# Design review: an antibody Fv against a phage tail assembly chaperone

The target was a phage tail assembly chaperone of bacterial origin, or possibly one domain of it.

Target sequence: MFIKNIKTAQDLERDKLEAESAKIRSLRDNKLKELDKFVMNPLRWGELSEDERQGLAVYRRKLLDVTEREGFPWNAELPIEPDLMRV

Starting Fv sequence: VH: QVQLVQSGAEVKKPGSSVKVSCKASGGSFTLPSFSWVRQAPGQGLEYLGWINAFNDKAKYNEKFKGRVTITADKSTSTAYMELSSLRSEDTAVYYCARGDVEKVGAGNALAYWGQGTMVTVSS VL: DVVMTQSPLSLPVTLGQPASISCRSSQSLLYTGGNHLLYWFQQRPGQSPRRLIYKASTRDSGVPDRFSGSGSGTDFTLKISRVEAEDVGVYYCMQDDQYPRTFGQGTKLEIK

The predicted pose of the binder on its target:
Amino acid sequence: MFIKNIKTAQDLERDKLEAESAKIRSLRDNKLKELDKFVMNPLRWGELSEDERQGLAVYRRKLLDVTEREGFPWNAELPIEPDLMRV
Amino acid sequence: QVQLVQSGAEVKKPGSSVKVSCKASGGSFTLPSFSWVRQAPGQGLEYLGWINAFNDKAKYNEKFKGRVTITADKSTSTAYMELSSLRSEDTAVYYCARGDVEKVGAGNALAYWGQGTMVTVSS
Amino acid sequence: DVVMTQSPLSLPVTLGQPASISCRSSQSLLYTGGNHLLYWFQQRPGQSPRRLIYKASTRDSGVPDRFSGSGSGTDFTLKISRVEAEDVGVYYCMQDDQYPRTFGQGTKLEIK
């Protein structure tokens, strides 16, 4: 049986969730791009301490995991950027 | 208002599998996430993993990766945890839990807990 | 994994007296906006765990105000200002800053 594409209340709510998800993913991806630019310089990377490298690695993992936190996409929060990136 | 009701106790032999269910009622299902936590007799709490039923993505504690499978059925508001290759050390109460999606921001994990399901693994 | 260390593991307390439970994480739990993703749970004998505190210091609804959470970074404390008989049980801290979620070993609170 062919049914017209009539959106239910559930379909509209799903669309809102998907739109908010796309917004948060875009913000997260921009943060990943800034991080990647910061670490792409091998001389800068080589001058960081082991603790600083680990802090950046943890930050990167948290950014990747934003979509897997409870409440996503509503009320999603991005992890705090390490101070060493805020020159 | 959110209630999590789990399936009944199970007695299993080593090497077999168990599948525990967790049915949610009340509250919104639009952002359901379900976590699984276990507690061996007289021991502390141990996190197994969780599923985001919005996108069906599951993530596991690496300690249990390869033996645990977490799934969800949005149509019945039910999450499942399956543990394979059971050993006597897997004897525990298994809890499901979920966050409170009506609270602001991150940090809303494990607000509501099921009653627990005793799984006993013995020869 | 982030290691969560509780102390003491056993806490006998006289009714009406204060109690204090410490939780230390192996890494900072600061996520964003000043929020530390640290939780406290209570498990009464024979019951499921109950969340008491989230974001280190925010009390869940229905939790008596004699319970309070504090701390930042890696050091956190749960305080009970006046212990009541119903407070008997095991208390767990948990972090949700980094996957997987990890719990402390638990602190068993008993009445002397």
């Amino acid at each position: 049986m062919f049914i017209k594409n009539i959106k239910t209340a559930q379909d509209l709510e799903r669309d809102k969730l998907e739109a908010e998800s796309a917004k948060i993913r875009s913000l997260r991806d921009n943060k990943l791009k800034e991080l990647d630019k910061f670490v792409m310089n091998p001389l800068r990377w080589g001058e960081l301490s082991e603790d600083e490298r680990q802090g950046l690695a943890v930050y990167r993992r948290k950014l990747l995991d934003v979509t897997e936190r409870e409440g996503f996409p509503w009320n999603a929060e991005l992890p705090i950027e390490p101070d060493l990136m805020r020159v | 208002q959110v209630q999590l009701v789990q399936s009944g106790a199970e007695v299993k032999k080593p090497g077999s599998s168990v599948k525990v269910s967790c049915k949610a009622s009340g509250g919104s299902f639009t952002l359901p996430s379900f976590s699984w936590v276990r507690q061996a007799p007289g021991q502390g709490l141990e996190y197994l993993g969780w599923i985001n039923a919005f996108n069906d993505k599951a993530k596991y504690n690496e300690k249990f990766k390869g033996r645990v499978t977490i799934t969800a059925d949005k149509s019945t508001s039910t999450a499942y945890m399956e543990l394979s290759s059971l050993r006597s050390e897997d004897t525990a109460v298994y809890y499901c839990a979920r966050g409170d999606v009506e609270k602001v921001g991150a940090g809303n994990a494990l607000a509501y807990w099921g009653q627990g399901t005793m799984v006993t693994v013995s020869s | 994994d982030v290691v969560m260390t509780q102390s003491p593991l056993s806490l006998p307390v006289t009714l009406g007296q204060p109690a204090s439970i410490s939780c230390r994480s192996s890494q900072s739990l600061l996520y964003t906006g000043g929020n530390h993703l640290l939780y406290w749970f209570q498990q009464r004998p024979g019951q499921s765990p109950r969340r008491l505190i989230y974001k280190a210091s925010t009390r869940d609804s229905g939790v008596p105000d004699r319970f309070s959470g504090s701390g930042s970074g890696t050091d956190f404390t749960l305080k009970i200002s006046r212990v009541e008989a119903e407070d008997v049980g095991v208390y767990y801290c948990m972090q949700d800053d980094q996957y997987p979620r990890t719990f402390g070993q638990g602190t068993k609170l008993e009445i002397k």

Numbering runs sequentially along each chain and follows no antibody scheme. The site combined helical residues, including Leu17, Val58, Lys62 and Asp65, with a loop from Glu68 to Ile80 that offered charged side chains and exposed backbone.

All structures and binding outcomes here were computed by a model, and none was measured. Each step made replacements in the template, meaning the best design up to that point.

## Step 1

With heavy-chain S35R and K57R and light-chain N35Y, predicted binding was worse than that of the starting template. Arg35 formed a salt bridge with target Glu70 and Tyr35 rested against target Glu77, both previously marginal contacts, but Arg57 approached the like-charged target Arg25. The pose shifted, breaking the hydrogen bond from heavy-chain Ser33 to Glu70 and the salt bridge from heavy-chain Lys59 to target Asp65. These losses may have outweighed the gains.

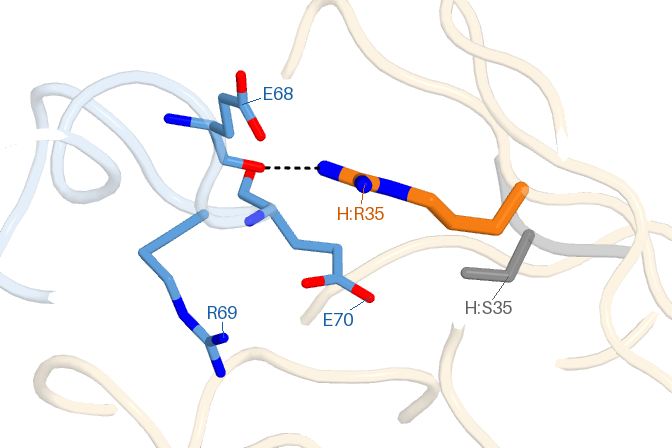
Heavy-chain S35R beside target Glu68, Arg69 and Glu70, with the old side chain gray, the new one orange and the target blue. Each close-up shows one of several predicted models, with close polar atoms joined by dashes; only those that persist from model to model count as bonds in the text.

## Step 2

Heavy-chain N55D and K57R with light-chain H36T seemed unfavorable to modelled binding. Arg57 hydrogen-bonded to the backbone of target Thr67, while Asp55 and Thr36 made no lasting contact. Heavy-chain Ser33 again lost its bond, and light-chain Tyr31 lost its packing against target Leu78.

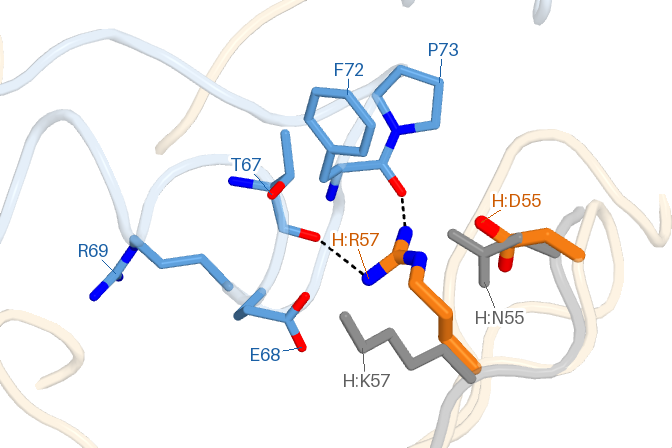
Heavy-chain K57R and N55D near target Thr67, Glu68 and Phe72.

## Step 3

The heavy-chain F54W and A109Y variant was predicted to bind about as well as the template, which was retained. Trp54 kept phenylalanine's contact with target Leu17 and reached target Gly71, Phe72 and Trp74, while Tyr109 hydrogen-bonded to the target Glu70 backbone. Heavy-chain Lys59, however, lost its salt bridges with target Asp65 and Glu68, perhaps cancelling the benefit.

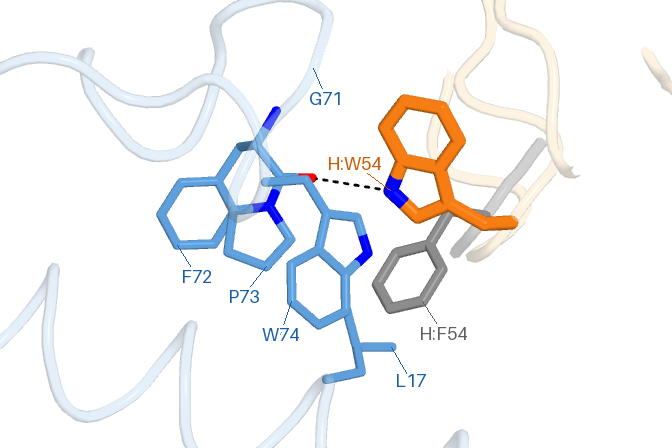
Heavy-chain F54W among target Leu17, Gly71, Phe72 and Trp74.

## Step 4

After heavy-chain G99H and light-chain T32Q and L37D, computed binding was worse than the template's. His99 lay against target Glu70 and Gly71, and Asp37 paired with target Arg69. Gln32 kept threonine's hydrogen bond to the target Leu78 backbone but left Pro79. Heavy-chain Ser33 and Lys59 lost their links to target Glu70 and Glu68, suggesting that new contacts came at the expense of existing ones.

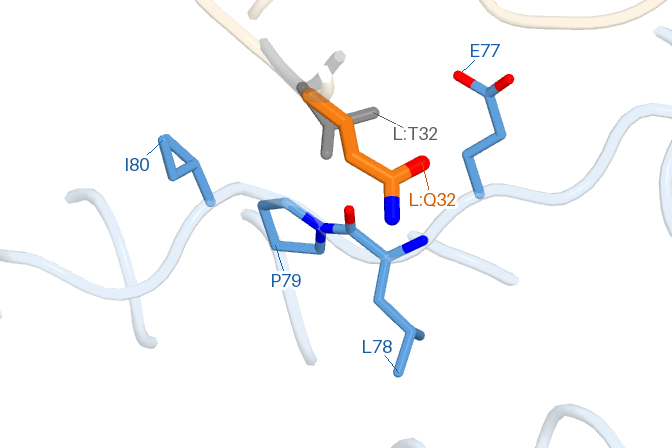
Light-chain T32Q beside target Glu77 to Ile80.

## Step 5

Heavy-chain S35N and K103L with light-chain T32M appeared highly unfavorable to predicted binding. Thr32 had gripped target Glu77 to Pro79, whereas Ser35 and Lys103 had only grazed the target. The variant could not be placed reliably, so its contacts offered no explanation.

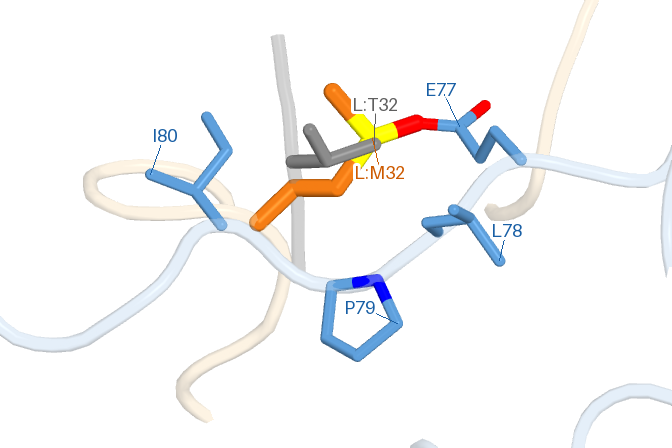
Light-chain T32M with target Glu77 to Ile80.

## Step 6

The heavy-chain S33R and N55T variant bound about equally in the prediction and was not kept. Ser33 had hydrogen-bonded to target Glu70, whereas the longer Arg33 reached the backbone of target Thr67, Glu68 and Arg69. Thr55 made no stable contact. Heavy-chain Lys59 lost its salt bridge with Glu68, possibly offsetting the new bonds.

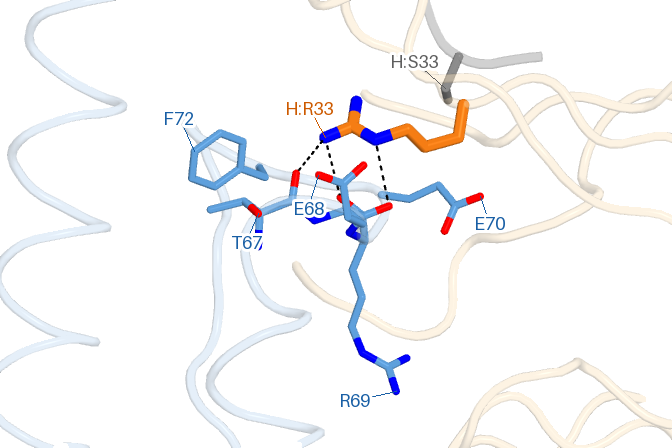
Heavy-chain S33R beside target Thr67 to Glu70.

## Step 7

After heavy-chain V101T and A109E and light-chain D96E, predicted binding was far worse than the template's. No dependable pose emerged. Asp96 had held target Arg69 through a salt bridge and a backbone hydrogen bond, and Ala109 had sat near target Glu70. Lengthening the first or making the second acidic could have been disruptive, but neither was tested alone.

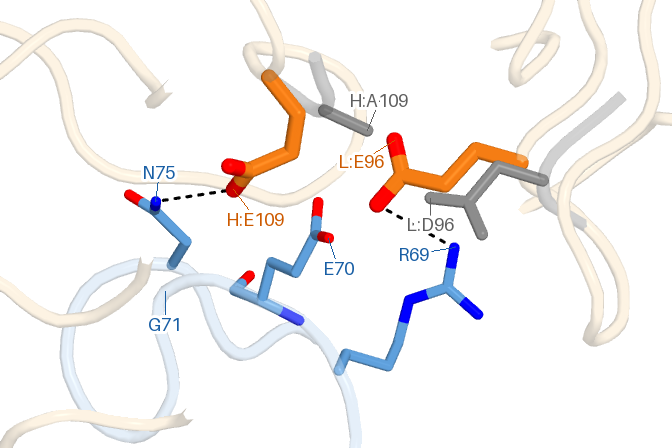
Light-chain D96E and heavy-chain A109E with target Arg69, Glu70 and Asn75.

## Step 8

Heavy-chain F54W and E102V seemed favorable to predicted binding, and this variant became the template. The contacts did not explain why. Phe54 had rested on target Leu17, but Trp54 only brushed target Glu13. Position 102 had no persistent contact before or after, and heavy-chain Ser33 lost its hydrogen bond. Removing a negative charge may have helped against this acidic site.

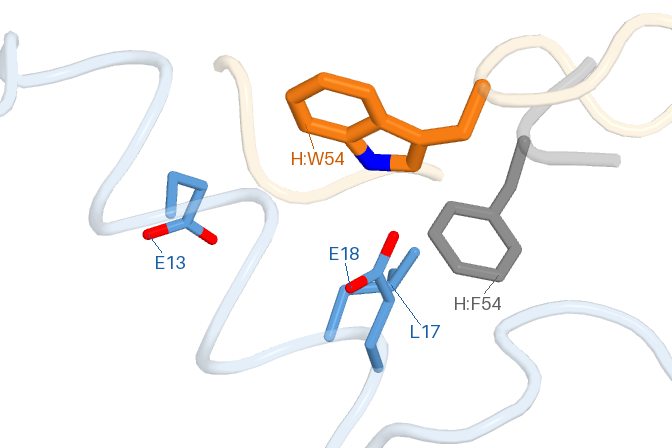
Heavy-chain F54W near target Glu13, Leu17 and Glu18.

## Step 9

The variant with heavy-chain L31R and V104K and light-chain Q98E was expected to bind about equally, leaving the template unchanged. Unlike leucine, Arg31 paired with target Glu13 and leaned on Trp74, though close to target Lys16. Lys104 gave up valine's hold on target Gly71, Trp74 and Asn75. Glu98 traded packing against target Val58 for a salt bridge with Arg61, near the like-charged Asp65. Gains and losses plausibly balanced.

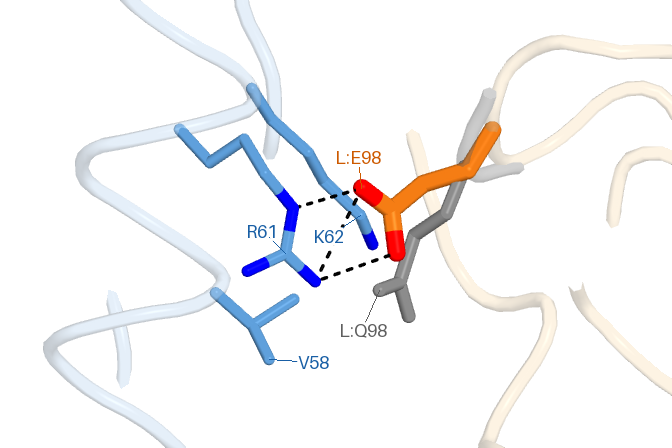
Light-chain Q98E beside target Val58, Arg61 and Lys62.

## Step 10

With heavy-chain L31R and A106P and light-chain R101K, predicted binding was better than the template's, and all three were carried forward. Arg31 again engaged target Glu13 and Trp74, this time with heavy-chain Val104 retained. The Pro106 ring fitted against target Arg69 and Glu77, which alanine had scarcely reached. Lys101 lost arginine's salt bridge with target Glu70, so the heavy-chain replacements were the likelier contributors, although none was isolated.

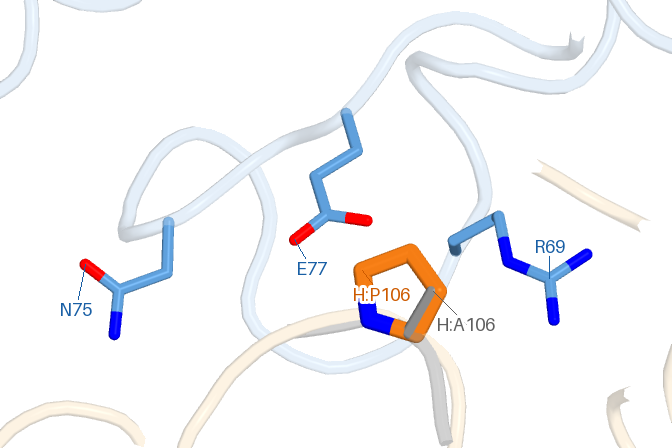
Heavy-chain A106P beside target Arg69, Asn75 and Glu77.

## Step 11

Placed in the new template, heavy-chain R31M and V104M and light-chain T32K appeared strongly unfavorable to computed binding. The uncharged Met31 lost target Glu13 and Trp74. Met104 still met Trp74 but lost target Gly71 and the backbone-mediated bond to Asn75. Lys32 surrendered threonine's packing and its bond to the target Leu78 backbone. Any of these losses could have contributed.

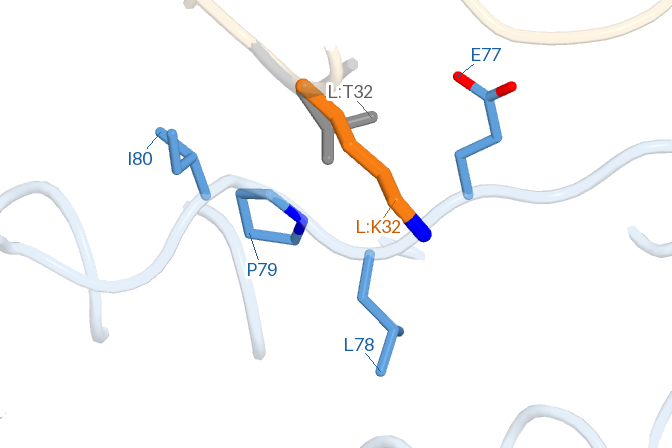
Light-chain T32K near target Glu77 to Ile80.

## Step 12

The variant with heavy-chain R98K and V104S and light-chain L37Y was predicted to bind far worse. Position 98 stayed peripheral, and Tyr37 gained contacts with target Arg69 and Glu77. Ser104 kept the bond from its backbone to target Asn75 but lacked valine's packing against Gly71 and Trp74. Light-chain Gln98 also left target Val58, so lost nonpolar contact was a plausible cause.

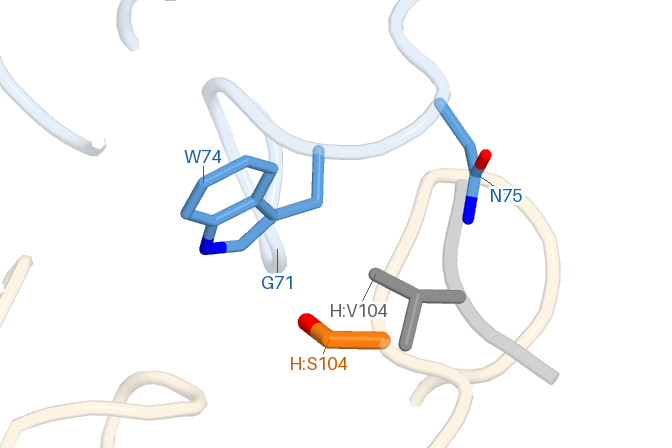
Heavy-chain V104S beside target Gly71, Trp74 and Asn75.

## Step 13

After heavy-chain W50Y and light-chain Y31L and T32V, modelled binding was far worse than the template's. Tyr31 had spanned target Lys62, Arg69 and Glu77 to Ile80, but Leu31 held only Ile80. Val32, lacking threonine's hydroxyl, made no hydrogen bond to target Leu78. Tyr50 bonded to the target Glu68 backbone but covered less of the loop than tryptophan, and the pose moved.

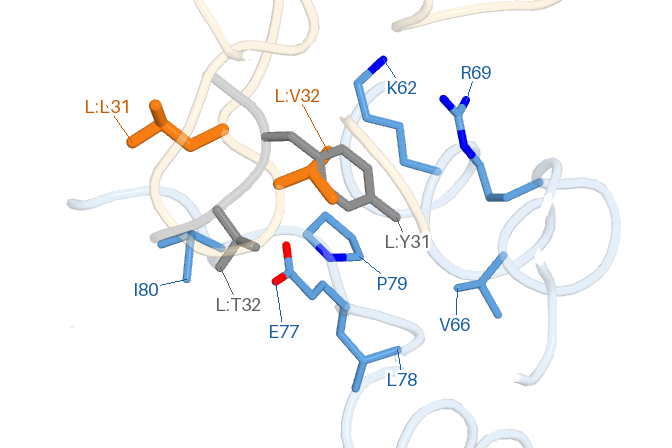
Light-chain Y31L and T32V with target Lys62, Arg69 and Glu77 to Ile80.

## Step 14

Heavy-chain R31L with light-chain Y31M seemed highly unfavorable to predicted binding. Leucine lost arginine's contacts with target Glu13 and Trp74. Methionine kept only packing against target Glu77, without tyrosine's hydrogen bonds, and light-chain Asp96 lost its salt bridge with target Arg69. As in step 13, a nonaromatic side chain appeared to be a poor substitute for the ring and hydroxyl.

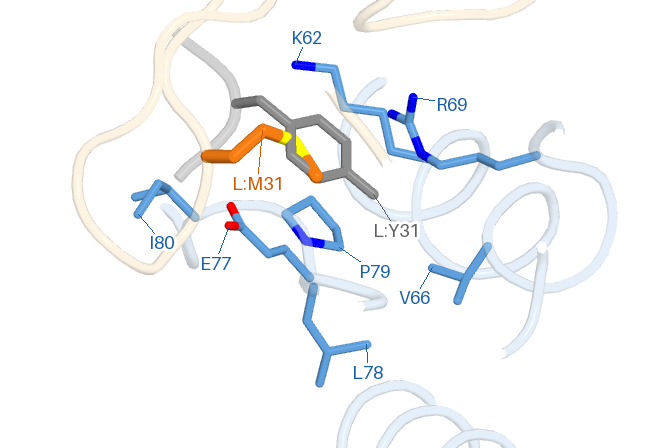
Light-chain Y31M with target Lys62, Arg69 and Glu77 to Ile80.

## Step 15

The heavy-chain R31L, V102E and P106A variant, which restored three starting residues, was expected to bind worse. Leu31 touched target Leu17 and bonded to Glu13 through its backbone, but offered no salt bridge. Ala106 gained a backbone bond with target Asn75 while losing Arg69. Glu102 returned a negative charge without any lasting contact, and heavy-chain Val104 lost its grip on target Trp74 and Asn75.

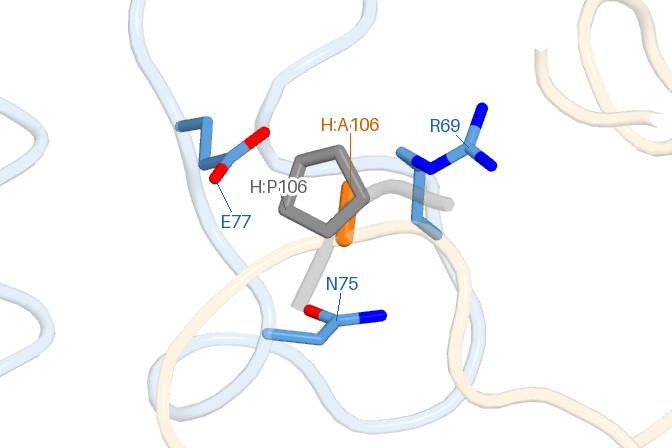
Heavy-chain P106A beside target Arg69, Asn75 and Glu77.

## Step 16

With heavy-chain S33K and P106Q, computed binding was worse than the template's. Lys33 formed a salt bridge with target Glu70 where serine had hydrogen-bonded, and Gln106 kept proline's contacts while adding a bond to the target Glu77 backbone. The cost may have lain elsewhere: heavy-chain Trp50 lost packing against target Arg69 and Glu70, as did heavy-chain Val104 against target Trp74.

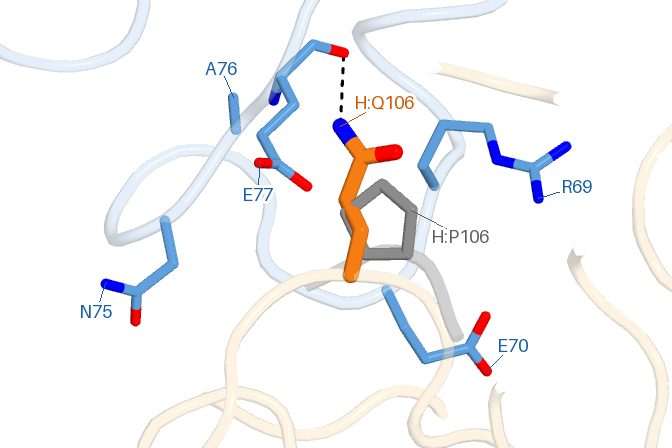
Heavy-chain P106Q near target Arg69, Asn75 and Glu77.

## Step 17

Light-chain Q27E and Q98F appeared strongly unfavorable to predicted binding. Glu27 remained at the margin, and Phe98 added target Arg61 to glutamine's contacts with Val58 and Lys62, so the local changes did not explain the drop. Farther away, heavy-chain Lys59 lost target Asp65, heavy-chain Pro106 lost target Glu77, and light-chain Thr32 lost target Pro79.

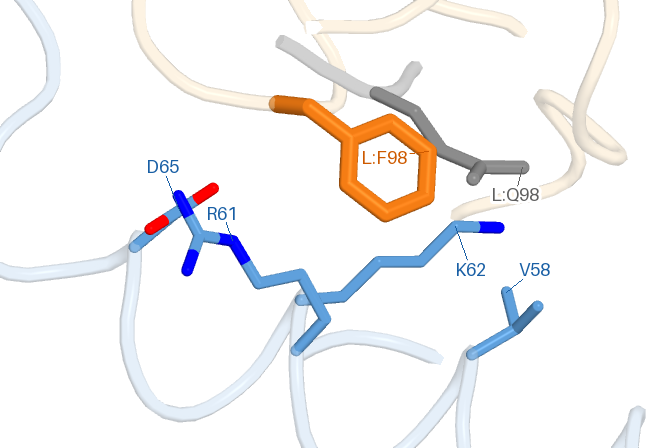
Light-chain Q98F beside target Val58, Arg61, Lys62 and Asp65.

## The best design and what the predictions favored

The step 10 design was the best overall, carrying heavy-chain L31R, F54W, E102V and A106P and light-chain R101K. It was predicted to bind far better than the start, with moderate confidence in its interface.

Final Fv sequence: VH: QVQLVQSGAEVKKPGSSVKVSCKASGGSFTRPSFSWVRQAPGQGLEYLGWINAWNDKAKYNEKFKGRVTITADKSTSTAYMELSSLRSEDTAVYYCARGDVVKVGPGNALAYWGQGTMVTVSS VL: DVVMTQSPLSLPVTLGQPASISCRSSQSLLYTGGNHLLYWFQQRPGQSPRRLIYKASTRDSGVPDRFSGSGSGTDFTLKISRVEAEDVGVYYCMQDDQYPKTFGQGTKLEIK

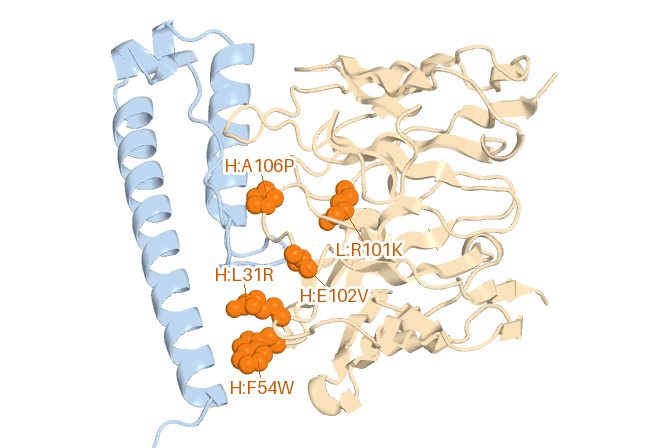
The final complex, with the target pale blue, the binder pale orange and side chains that differ from the start as orange spheres.

Because replacements always came in groups, preferences at single positions remained inferences. On the light chain, the predictions favored aromatic Tyr31 and small, hydroxyl-bearing Thr32 along target Glu77 to Ile80, and every variant that altered either fared worse. Light-chain Asp96 and Asp97 supplied acidic partners for target Arg69 and Lys62, while light-chain Gln98 lay against target Val58.

On the heavy chain, they favored a positive Arg31 facing target Glu13, a broad Trp50 over target Glu68 to Glu70, and Lys59 bridging target Asp65 and Glu68. Compact nonpolar residues suited CDR-H3, with Val104 against target Gly71 and Trp74 and Pro106 against target Arg69 and Glu77. Heavy-chain Trp54 and Val102 helped as a pair, for unclear reasons.

The predictions argued against giving up this packing for extra polar contacts. New salt bridges to target Arg69 or Glu70 repeatedly appeared in variants with weaker modelled binding, each of which had also lost established contacts.